The target is a LEUNIG-like transcriptional corepressor from Mesangiospermae; the sequence below may be one domain of it.

Target sequence: MLRSEILCAFFFSPTQAVLWYTDTLKPKSTLEEHSCLITDVRFSPSMSRFATSSFDKTVRVWDADSPGYSLRTFSGHSGNVMSLDFHPTKDDLICSCDGDGEIRYWSINHGSCARVFKGGTAPGTAQLRFQPRFGKYLALAAENVVSILDAETQNCRHSLQVN

The starting binder is an antibody Fv, numbered sequentially along each chain as shown.

Starting design: VH: QVQLEQSGAEVKKPGSSVKVSCKASGPRFLYLYLSWVRQAPGQGLEWMGRISPYFGTTNYAQKFQGRVTFTADKSTATSYMELRSLKSEDTAVYYCARPLTTDPNAPMEVWGLGTTVTVSS VL: DIVMTQSPLSLPVIPGEPASISCRSSQSVVDSGGNNRLDWYLQKPGQSPQLLIYLASKRASGVPDRFSGSGSGTDFTLTISRVEAEDVGVYYCLQSLHNFPYTFGGGTKLEIK

Structure prediction before any mutation:
Amino acid sequence: MLRSEILCAFFFSPTQAVLWYTDTLKPKSTLEEHSCLITDVRFSPSMSRFATSSFDKTVRVWDADSPGYSLRTFSGHSGNVMSLDFHPTKDDLICSCDGDGEIRYWSINHGSCARVFKGGTAPGTAQLRFQPRFGKYLALAAENVVSILDAETQNCRHSLQVN
Amino acid sequence: QVQLEQSGAEVKKPGSSVKVSCKASGPRFLYLYLSWVRQAPGQGLEWMGRISPYFGTTNYAQKFQGRVTFTADKSTATSYMELRSLKSEDTAVYYCARPLTTDPNAPMEVWGLGTTVTVSS
Amino acid sequence: DIVMTQSPLSLPVIPGEPASISCRSSQSVVDSGGNNRLDWYLQKPGQSPQLLIYLASKRASGVPDRFSGSGSGTDFTLTISRVEAEDVGVYYCLQSLHNFPYTFGGGTKLEIK
């Protein structure tokens, strides 16, 4: 059975997101735990969970079917969290980056920070994504530079300036 | 305000078991860790373990592994600690405790009043 | 298991004086995220434990600012800048590193002279 897809949208309050049913375009739930701007929302590979990042320096994990309260609140970033992604084949693994260029891996089931490293990105506007399907690489985009890291070792494989 | 309500005092014979309850108010019961801590008379605090009801995971201190079971019942918002094969040294006050948030690093901030379990021969 | 050693075991004080309690761990209590996984609790006579300090230095809600925590790695200190009569009880440190079990220190009994 296929589950209805959920869209996420911000209202006039920057600390809230609204989940929507994609087939009816009606609101499902309002996510109210973040105290500052929500910067990113992603679904897990299984679609059973999603995560949010925020200027409140946290990443929160939610149950997609019952999203009233978070399952996890990951704190530890010293800067505003700018972007997050799930590993495409590891439903338990989230990466996130903050405005200072710090990247963290989080284990949902263990409830812990598995890795902390710098991605070499400029402060303030970084976005990150795992390589689709395989998740062998992590792409970081900041301003006009794209960096490709090995997801397991965090070693930079490529750095590309894009104009 | 969230409170943890524990079951009443128990007197048990050696070799028997005890099941202590801890009821939490509010809708976040399923999402918050619940820890069990005991204190023998005149002694310090001893962490027994914790349960994550949503993820279905338990972590027991090795000392209690095999003798203790933590369970949780969503319909009643009640957690249970069962300690089997009781000995006189299991005489203690048993506390439940939990954090205020779903942060895995959040400390044990809300404590029950404790349940006195007396094991006498 | 990580052994937590508190000193002193008993600490008689005069109200208005400072007090300092030491907690040492047998190994580092710093987690993979760089946090010192060290909490402080007070158990007043006849009461449940109450949280004072978490992550080595952060005060819990409602805890007076005369309580402060410091230290890192293996050596930690709880400081009370001016002891009040209501501060009487047993103080415990707790390490909560994800290498279970969590372990408490043996306790420090603070009492009025």

Nobody measured binding here: every structure and every outcome below was computed by a structure prediction model.

**Trial 1: heavy-chain p.Tyr33Glu, p.Phe55Ser and p.Asp103Thr**

Together, these three replacements scored far below the parent, here the starting design, which was kept. In the parent, heavy-chain Tyr33 (CDR-H1) hydrogen-bonded to and packed against target Arg72. Heavy-chain Phe55 (CDR-H2) lay against target Leu71, Arg72 and Ile108, and heavy-chain Asp103 (CDR-H3) packed on target Thr73 and hydrogen-bonded to target Ser75. With all three changed, the model could not settle on a way for the binder to dock. A likely reason is the simultaneous loss of two aromatic side chains and one charged one, but the trial cannot say which mattered most.

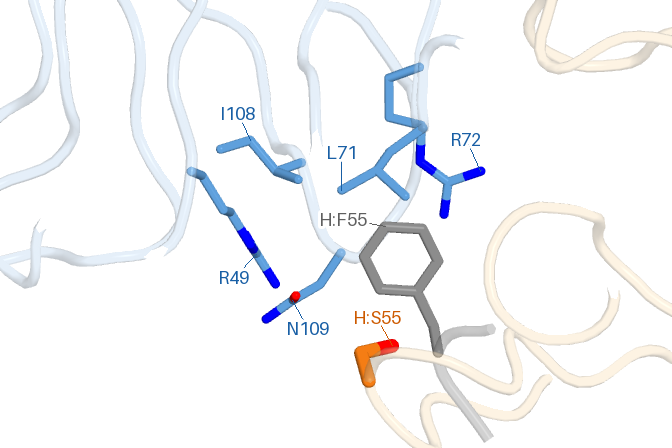
Close-up of heavy-chain p.Phe55Ser near target Leu71, Arg72 and Ile108, with the old side chain in gray, the new one in orange and target residues in blue. Each close-up shows one of several predicted models, with close polar atoms joined by dashes; only those that persist from model to model count as bonds in the text.

**Trial 2: heavy-chain p.Tyr33Phe**

Predicted affinity decreased sharply with this single replacement, and the parent stayed the same. Phenylalanine keeps the aromatic ring of Tyr33 and drops only its hydroxyl group. In the parent, that tyrosine both hydrogen-bonded to target Arg72 and packed on it; in the variant, no dependable docking was predicted. Since the ring was retained, the missing hydroxyl, and with it the polar link to Arg72, is the probable cause.

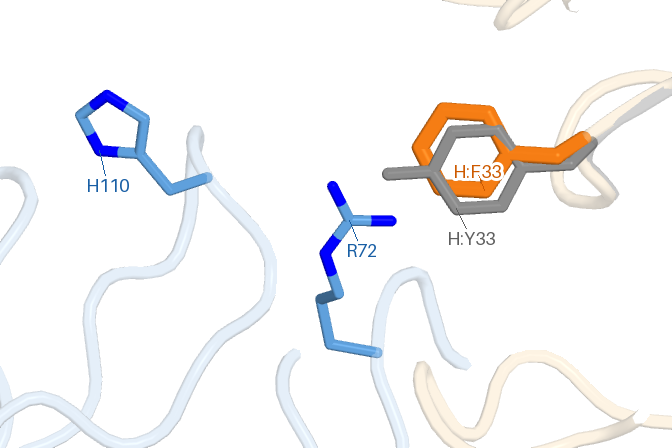
Close-up of heavy-chain p.Tyr33Phe, laid onto the earlier design's pose, near target Arg72 and His110.

**Trial 3: heavy-chain p.Phe55Leu**

This replacement also scored far below the parent, which was retained. Phe55 sits in CDR-H2, where its ring covered target Leu71, Arg72 and Ile108. Leucine is still hydrophobic, yet the model lost any clear placement of the binder. Greasiness alone therefore seems insufficient here; the flat aromatic ring probably suits this mix of aliphatic residues and an arginine better than a branched chain does.

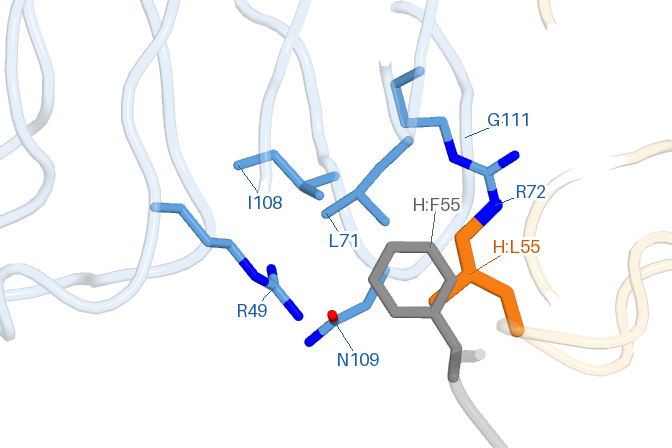
Close-up of heavy-chain p.Phe55Leu near target Leu71, Arg72 and Ile108.

**Trial 4: heavy-chain p.Thr57Asp**

Predicted affinity increased, and the variant became the new parent. Thr57, in CDR-H2, had no steady contact with the target. Aspartate at the same position formed a salt bridge with target Arg72 and packed on target His110. Light-chain Ser32 also gained a side-chain hydrogen bond to the backbone of target Gly76. There were costs: heavy-chain Arg28 lost its salt bridge with target Glu33, and heavy-chain Tyr54 lost its hydrogen bond to target Asp63 and its packing on target Leu71. The pairing of opposite charges at Arg72 is the most plausible source of the gain.

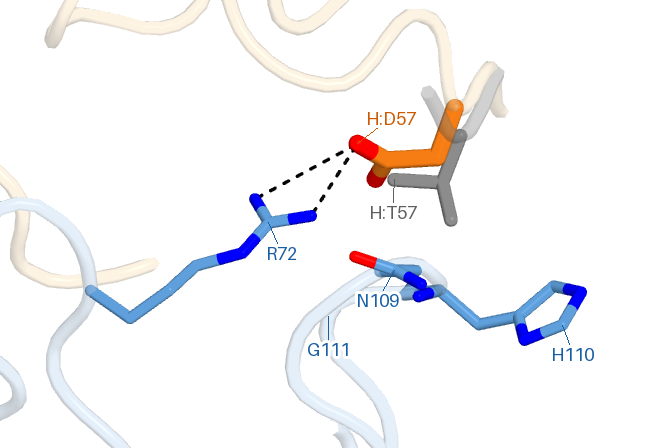
Close-up of heavy-chain p.Thr57Asp, with the old binder laid onto the new pose, near target Arg72 and His110.

**Trial 5: heavy-chain p.Asp103Phe**

The phenylalanine variant scored far below the parent, so the Asp57 design stood. In that parent, Asp103 in CDR-H3 made only slight contact with target Thr73, which means lost contacts do not explain so large a drop. The model found no reliable pose for the variant. A bulky, nonpolar ring may simply be a poor fit beside polar target residues such as Thr73 and Ser75.

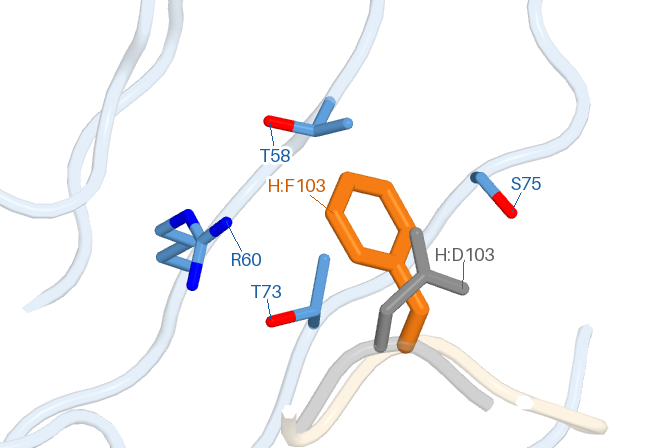
Close-up of heavy-chain p.Asp103Phe near target Thr58, Arg60, Thr73 and Ser75.

**Trial 6: heavy-chain p.Tyr31Phe, p.Tyr33Gly and p.Phe55Tyr**

With these three replacements combined, predicted affinity decreased sharply and the parent was unchanged. Before, Tyr31 packed on target Leu71, Tyr33 hydrogen-bonded to target Arg72, and Phe55 covered target Leu71, Arg72 and Ile108. Afterwards the predicted docking was no longer trustworthy. Glycine removes the whole Tyr33 side chain, a plausible contributor given that losing only its hydroxyl was costly in trial 2. The effects of p.Tyr31Phe and p.Phe55Tyr cannot be separated from it.

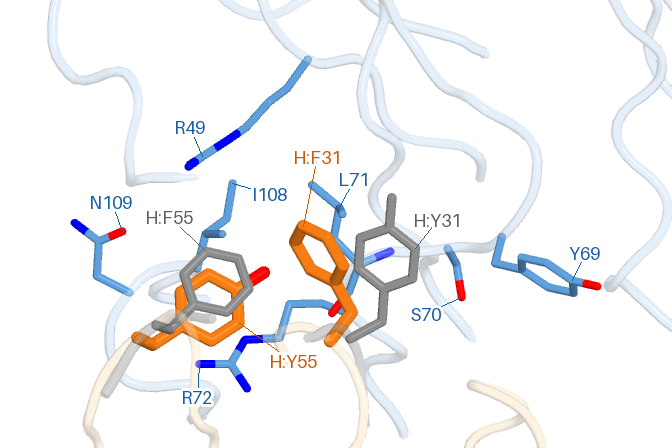
Close-up of heavy-chain p.Phe55Tyr and p.Tyr31Phe, laid onto the earlier design's pose, near target Tyr69, Leu71, Arg72 and Ile108.

**Trial 7: heavy-chain p.Phe55Ile**

Isoleucine at position 55 scored far below the parent, and the Asp57 design was kept. The phenylalanine had again been resting on target Leu71, Arg72 and Ile108, and again the model offered no convincing pose once it was gone. This matches the leucine result in trial 3: a second aliphatic side chain of fair size did not stand in for the ring, which suggests that aromaticity matters at this spot.

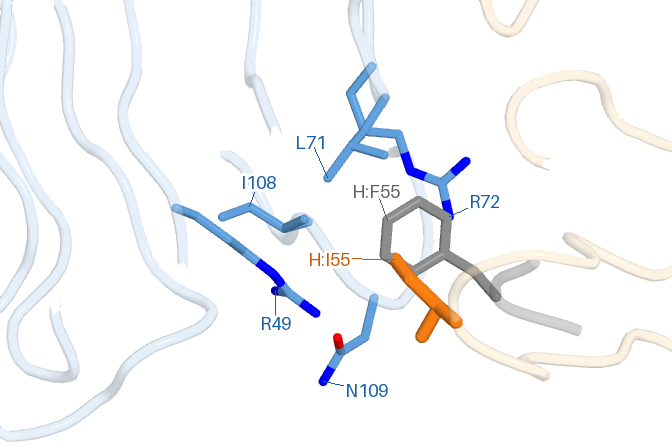
Close-up of heavy-chain p.Phe55Ile near target Leu71, Arg72 and Ile108.

**Trial 8: heavy-chain p.Asp103Asn**

Predicted affinity decreased, though less severely than with phenylalanine at this position, and the parent remained in place. Asn103 actually gained a hydrogen bond to target Arg60, where Asp103 had only grazed target Thr73. Heavy-chain Tyr54 also regained packing on target Leu71. Against that, the neighboring heavy-chain Thr102 lost its packing on target Leu71 and Arg72. The new hydrogen bond probably did not make up for the disturbed Thr102 contacts.

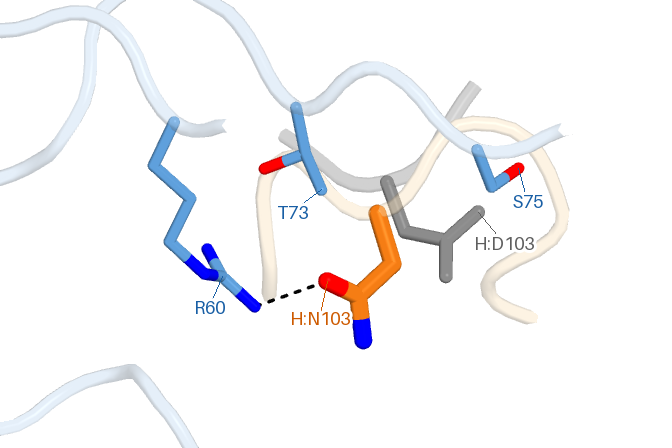
Close-up of heavy-chain p.Asp103Asn near target Arg60, Thr73 and Ser75.

**Trial 9: heavy-chain p.Asp103Glu**

Predicted affinity was essentially unchanged, so the parent was not replaced. Glutamate keeps the negative charge of Asp103 and adds a little length. Its contacts were as faint as before, now spread over target Thr58, Thr73 and Ser75. Keeping the charge while disturbing little else is a reasonable explanation for the neutral result.

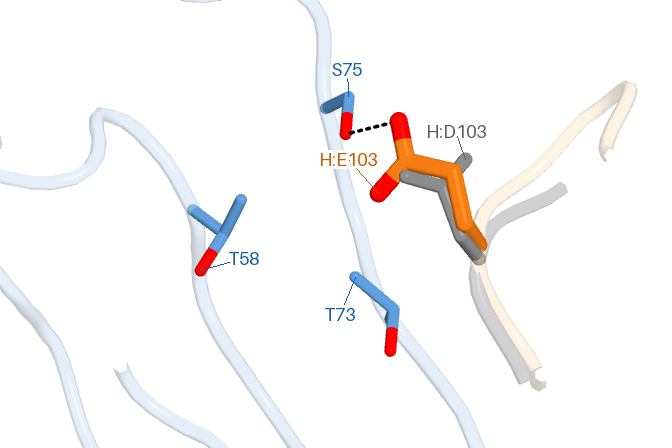
Close-up of heavy-chain p.Asp103Glu near target Thr58, Thr73 and Ser75.

**Trial 10: heavy-chain p.Arg28Asn, p.Tyr33Phe and p.Tyr54Phe**

This trio scored far below the parent, which carried on unchanged. Arg28 had packed on target Tyr69, Tyr33 had hydrogen-bonded to target Arg72, and Tyr54 had made only faint contact with target Arg49, Asp63 and Leu71. No firm pose came back for the variant. Losing the Tyr33 hydroxyl is a likely contributor, since p.Tyr33Phe alone did similar damage in trial 2, but the shares of the other two replacements remain unknown.

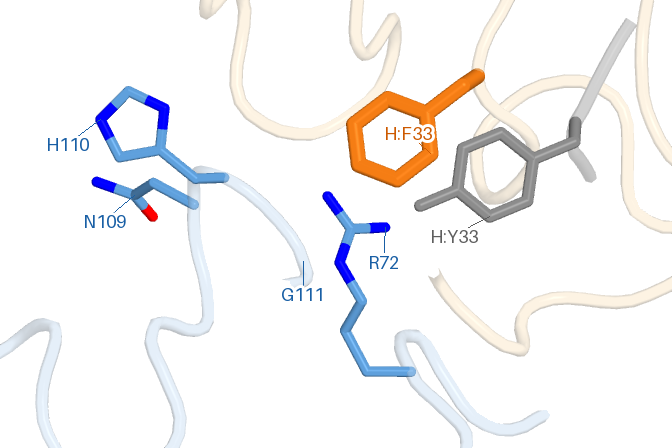
Close-up of heavy-chain p.Tyr33Phe near target Arg72, Asn109 and His110.

**Trial 11: heavy-chain p.Pro104Thr**

Predicted affinity increased, and this variant became the parent, now carrying Asp57 and Thr104. Pro104, in CDR-H3, had packed on target Thr73. Thr104 instead made a backbone-to-backbone hydrogen bond with Thr73 and packed on target Phe74 and Gly111. The whole pose shifted: heavy-chain Tyr33 gained packing on target Arg72, while heavy-chain Asp57 lost its salt bridge with Arg72 and heavy-chain Phe55 its packing there. Replacing proline frees the backbone from its ring, which may have helped the new hydrogen bond form.

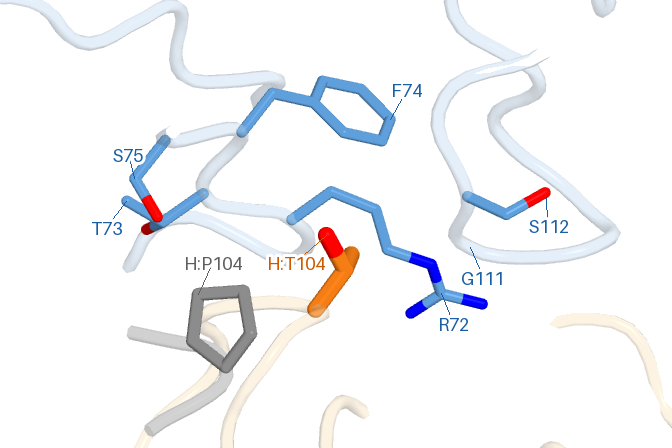
Close-up of heavy-chain p.Pro104Thr near target Thr73, Phe74 and Gly111.

**Trial 12: heavy-chain p.Leu34Ser with light-chain p.Asn35Tyr and p.Ser96Gly**

The combination scored above the parent and replaced it. Heavy-chain position 34 (CDR-H1) and light-chain position 96 (CDR-L3) had no steady target contact before or after. Light-chain position 35 (CDR-L1) did change: asparagine had touched nothing steadily, whereas tyrosine packed on target Gly76 and its side chain hydrogen-bonded to the backbone of target His77. Heavy-chain Asp57 regained its salt bridge with target Arg72, and heavy-chain Phe55 its packing there. Tyrosine's larger, partly polar side chain plausibly helped, but no variant isolated it from the other two.

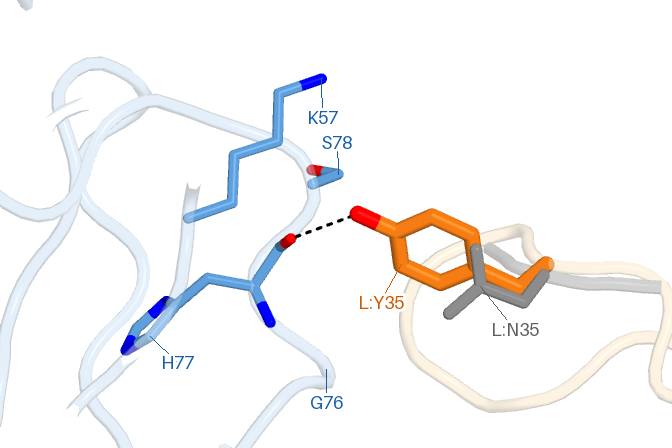
Close-up of light-chain p.Asn35Tyr, with the old binder laid onto the new pose, near target Gly76 and His77.

**Trial 13: heavy-chain p.Asn105Asp**

Predicted affinity decreased sharply, leaving the trial 12 design as the parent. Asn105, in CDR-H3, had used its side chain to hydrogen-bond to target Ser75, including that residue's backbone. Aspartate is nearly the same size but negatively charged, and it kept no steady contact. Light-chain Ser32 also exchanged a backbone hydrogen bond to target Arg104 for a side-chain one to the backbone of target Gly76. Swapping a neutral amide for a charge was presumably what this site tolerated poorly.

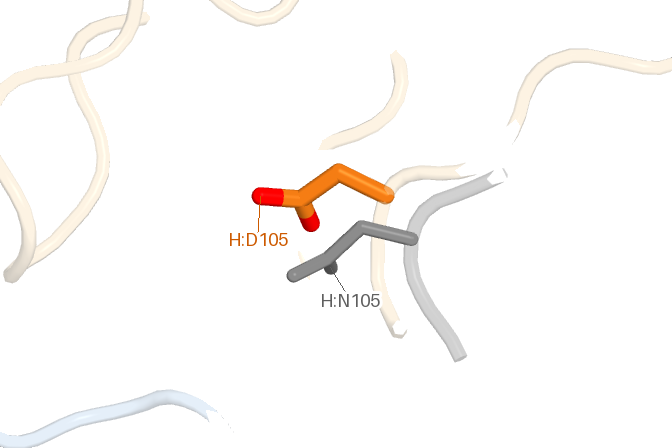
Close-up of heavy-chain p.Asn105Asp, with the old binder laid onto the new pose and no target residue close enough to be drawn.

**Trial 14: heavy-chain p.Asp103Glu**

In this newer parent, the glutamate replacement scored below the parent and was not carried forward. Asp103 now packed on target Thr73 and hydrogen-bonded to target Ser75, so there was more to lose than in trial 9. Glu103 only skimmed target Thr58, Arg60, Thr73 and Ser75. Nearby, heavy-chain Thr104 lost its packing on target Phe74 and Gly111, and heavy-chain Asn105 lost one of its hydrogen bonds to Ser75. The charge was the same, so the extra length is the likelier problem.

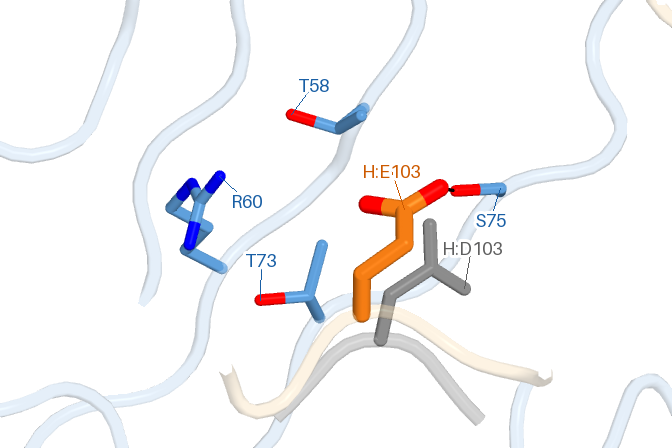
Close-up of heavy-chain p.Asp103Glu near target Thr58, Arg60, Thr73 and Ser75.

**Trial 15: heavy-chain p.Thr102Trp and p.Asp103Tyr with light-chain p.Tyr35Asn**

These replacements together scored far below the parent, which was kept. Heavy-chain Thr102 had hydrogen-bonded to target Ser70 and Thr73 and packed on target Leu71 and Arg72. Asp103 had its contacts with Thr73 and Ser75, and light-chain Tyr35 its contacts with target Gly76 and His77. The model gave no credible docking for the variant. Two large aromatic side chains in place of small polar ones may have been too bulky for this part of CDR-H3, though the three effects cannot be separated.

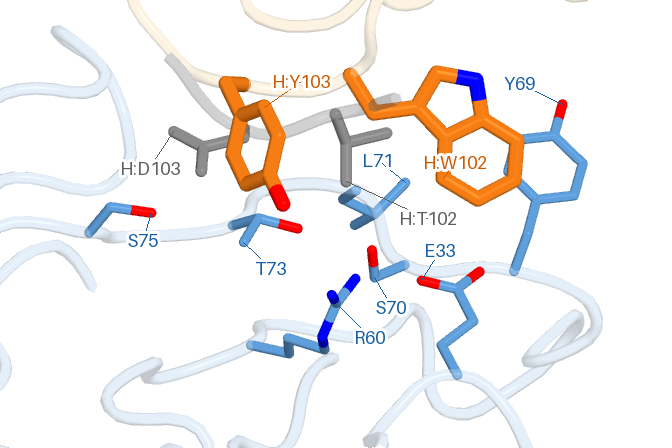
Close-up of heavy-chain p.Thr102Trp and p.Asp103Tyr near target Ser70, Leu71, Thr73 and Ser75.

**The best design and what this target wants**

The best design overall was the one from trial 12, with heavy-chain Ser34, Asp57 and Thr104 and light-chain Tyr35 and Gly96. Its predicted affinity was far above that of the starting design.

Final design: VH: QVQLEQSGAEVKKPGSSVKVSCKASGPRFLYLYSSWVRQAPGQGLEWMGRISPYFGDTNYAQKFQGRVTFTADKSTATSYMELRSLKSEDTAVYYCARPLTTDTNAPMEVWGLGTTVTVSS VL: DIVMTQSPLSLPVIPGEPASISCRSSQSVVDSGGYNRLDWYLQKPGQSPQLLIYLASKRASGVPDRFSGSGSGTDFTLTISRVEAEDVGVYYCLQGLHNFPYTFGGGTKLEIK

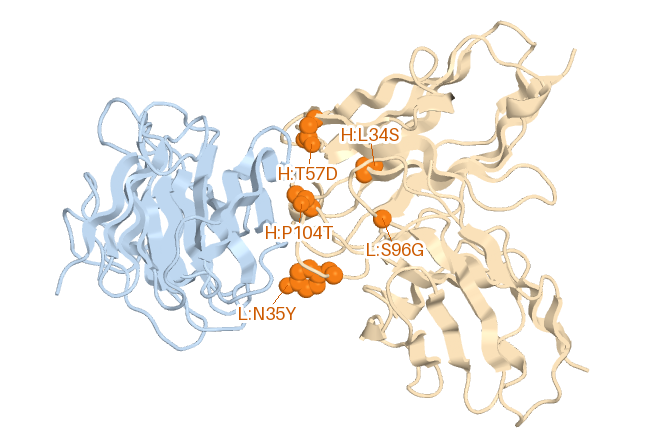
The whole final complex, with the target in pale blue, the binder in pale orange and the side chains that differ from the start shown as orange spheres.

The predictions favor a binder built around target Arg72 and the neighboring stretch from Leu71 to Ser75. Heavy-chain position 33 needs tyrosine: removing just its hydroxyl was very costly. Heavy-chain position 55 favors phenylalanine, and leucine and isoleucine both failed there; serine and tyrosine were tried only in failing combinations, so they are less settled. Aspartate at heavy-chain position 57 suits Arg72 by charge, although its salt bridge came and went between parents, so it may not be the whole story.

In CDR-H3, the predictions favor short, polar side chains. Aspartate was the best choice seen at position 103: phenylalanine was much worse, asparagine worse, and glutamate neutral in one parent but worse in a later one. Threonine was preferred over proline at 104, and asparagine strongly over aspartate at 105. Thr102 is rich in contacts and probably worth keeping, but it was replaced only once, alongside other changes. On the light chain, Tyr35 looks useful for reaching Gly76 and His77, with the same caution.

What to avoid, on this evidence, is trading the aromatic ring at 55 for an aliphatic chain, stripping the hydroxyl from Tyr33, placing a bulky nonpolar ring at 103, or adding a negative charge at 105.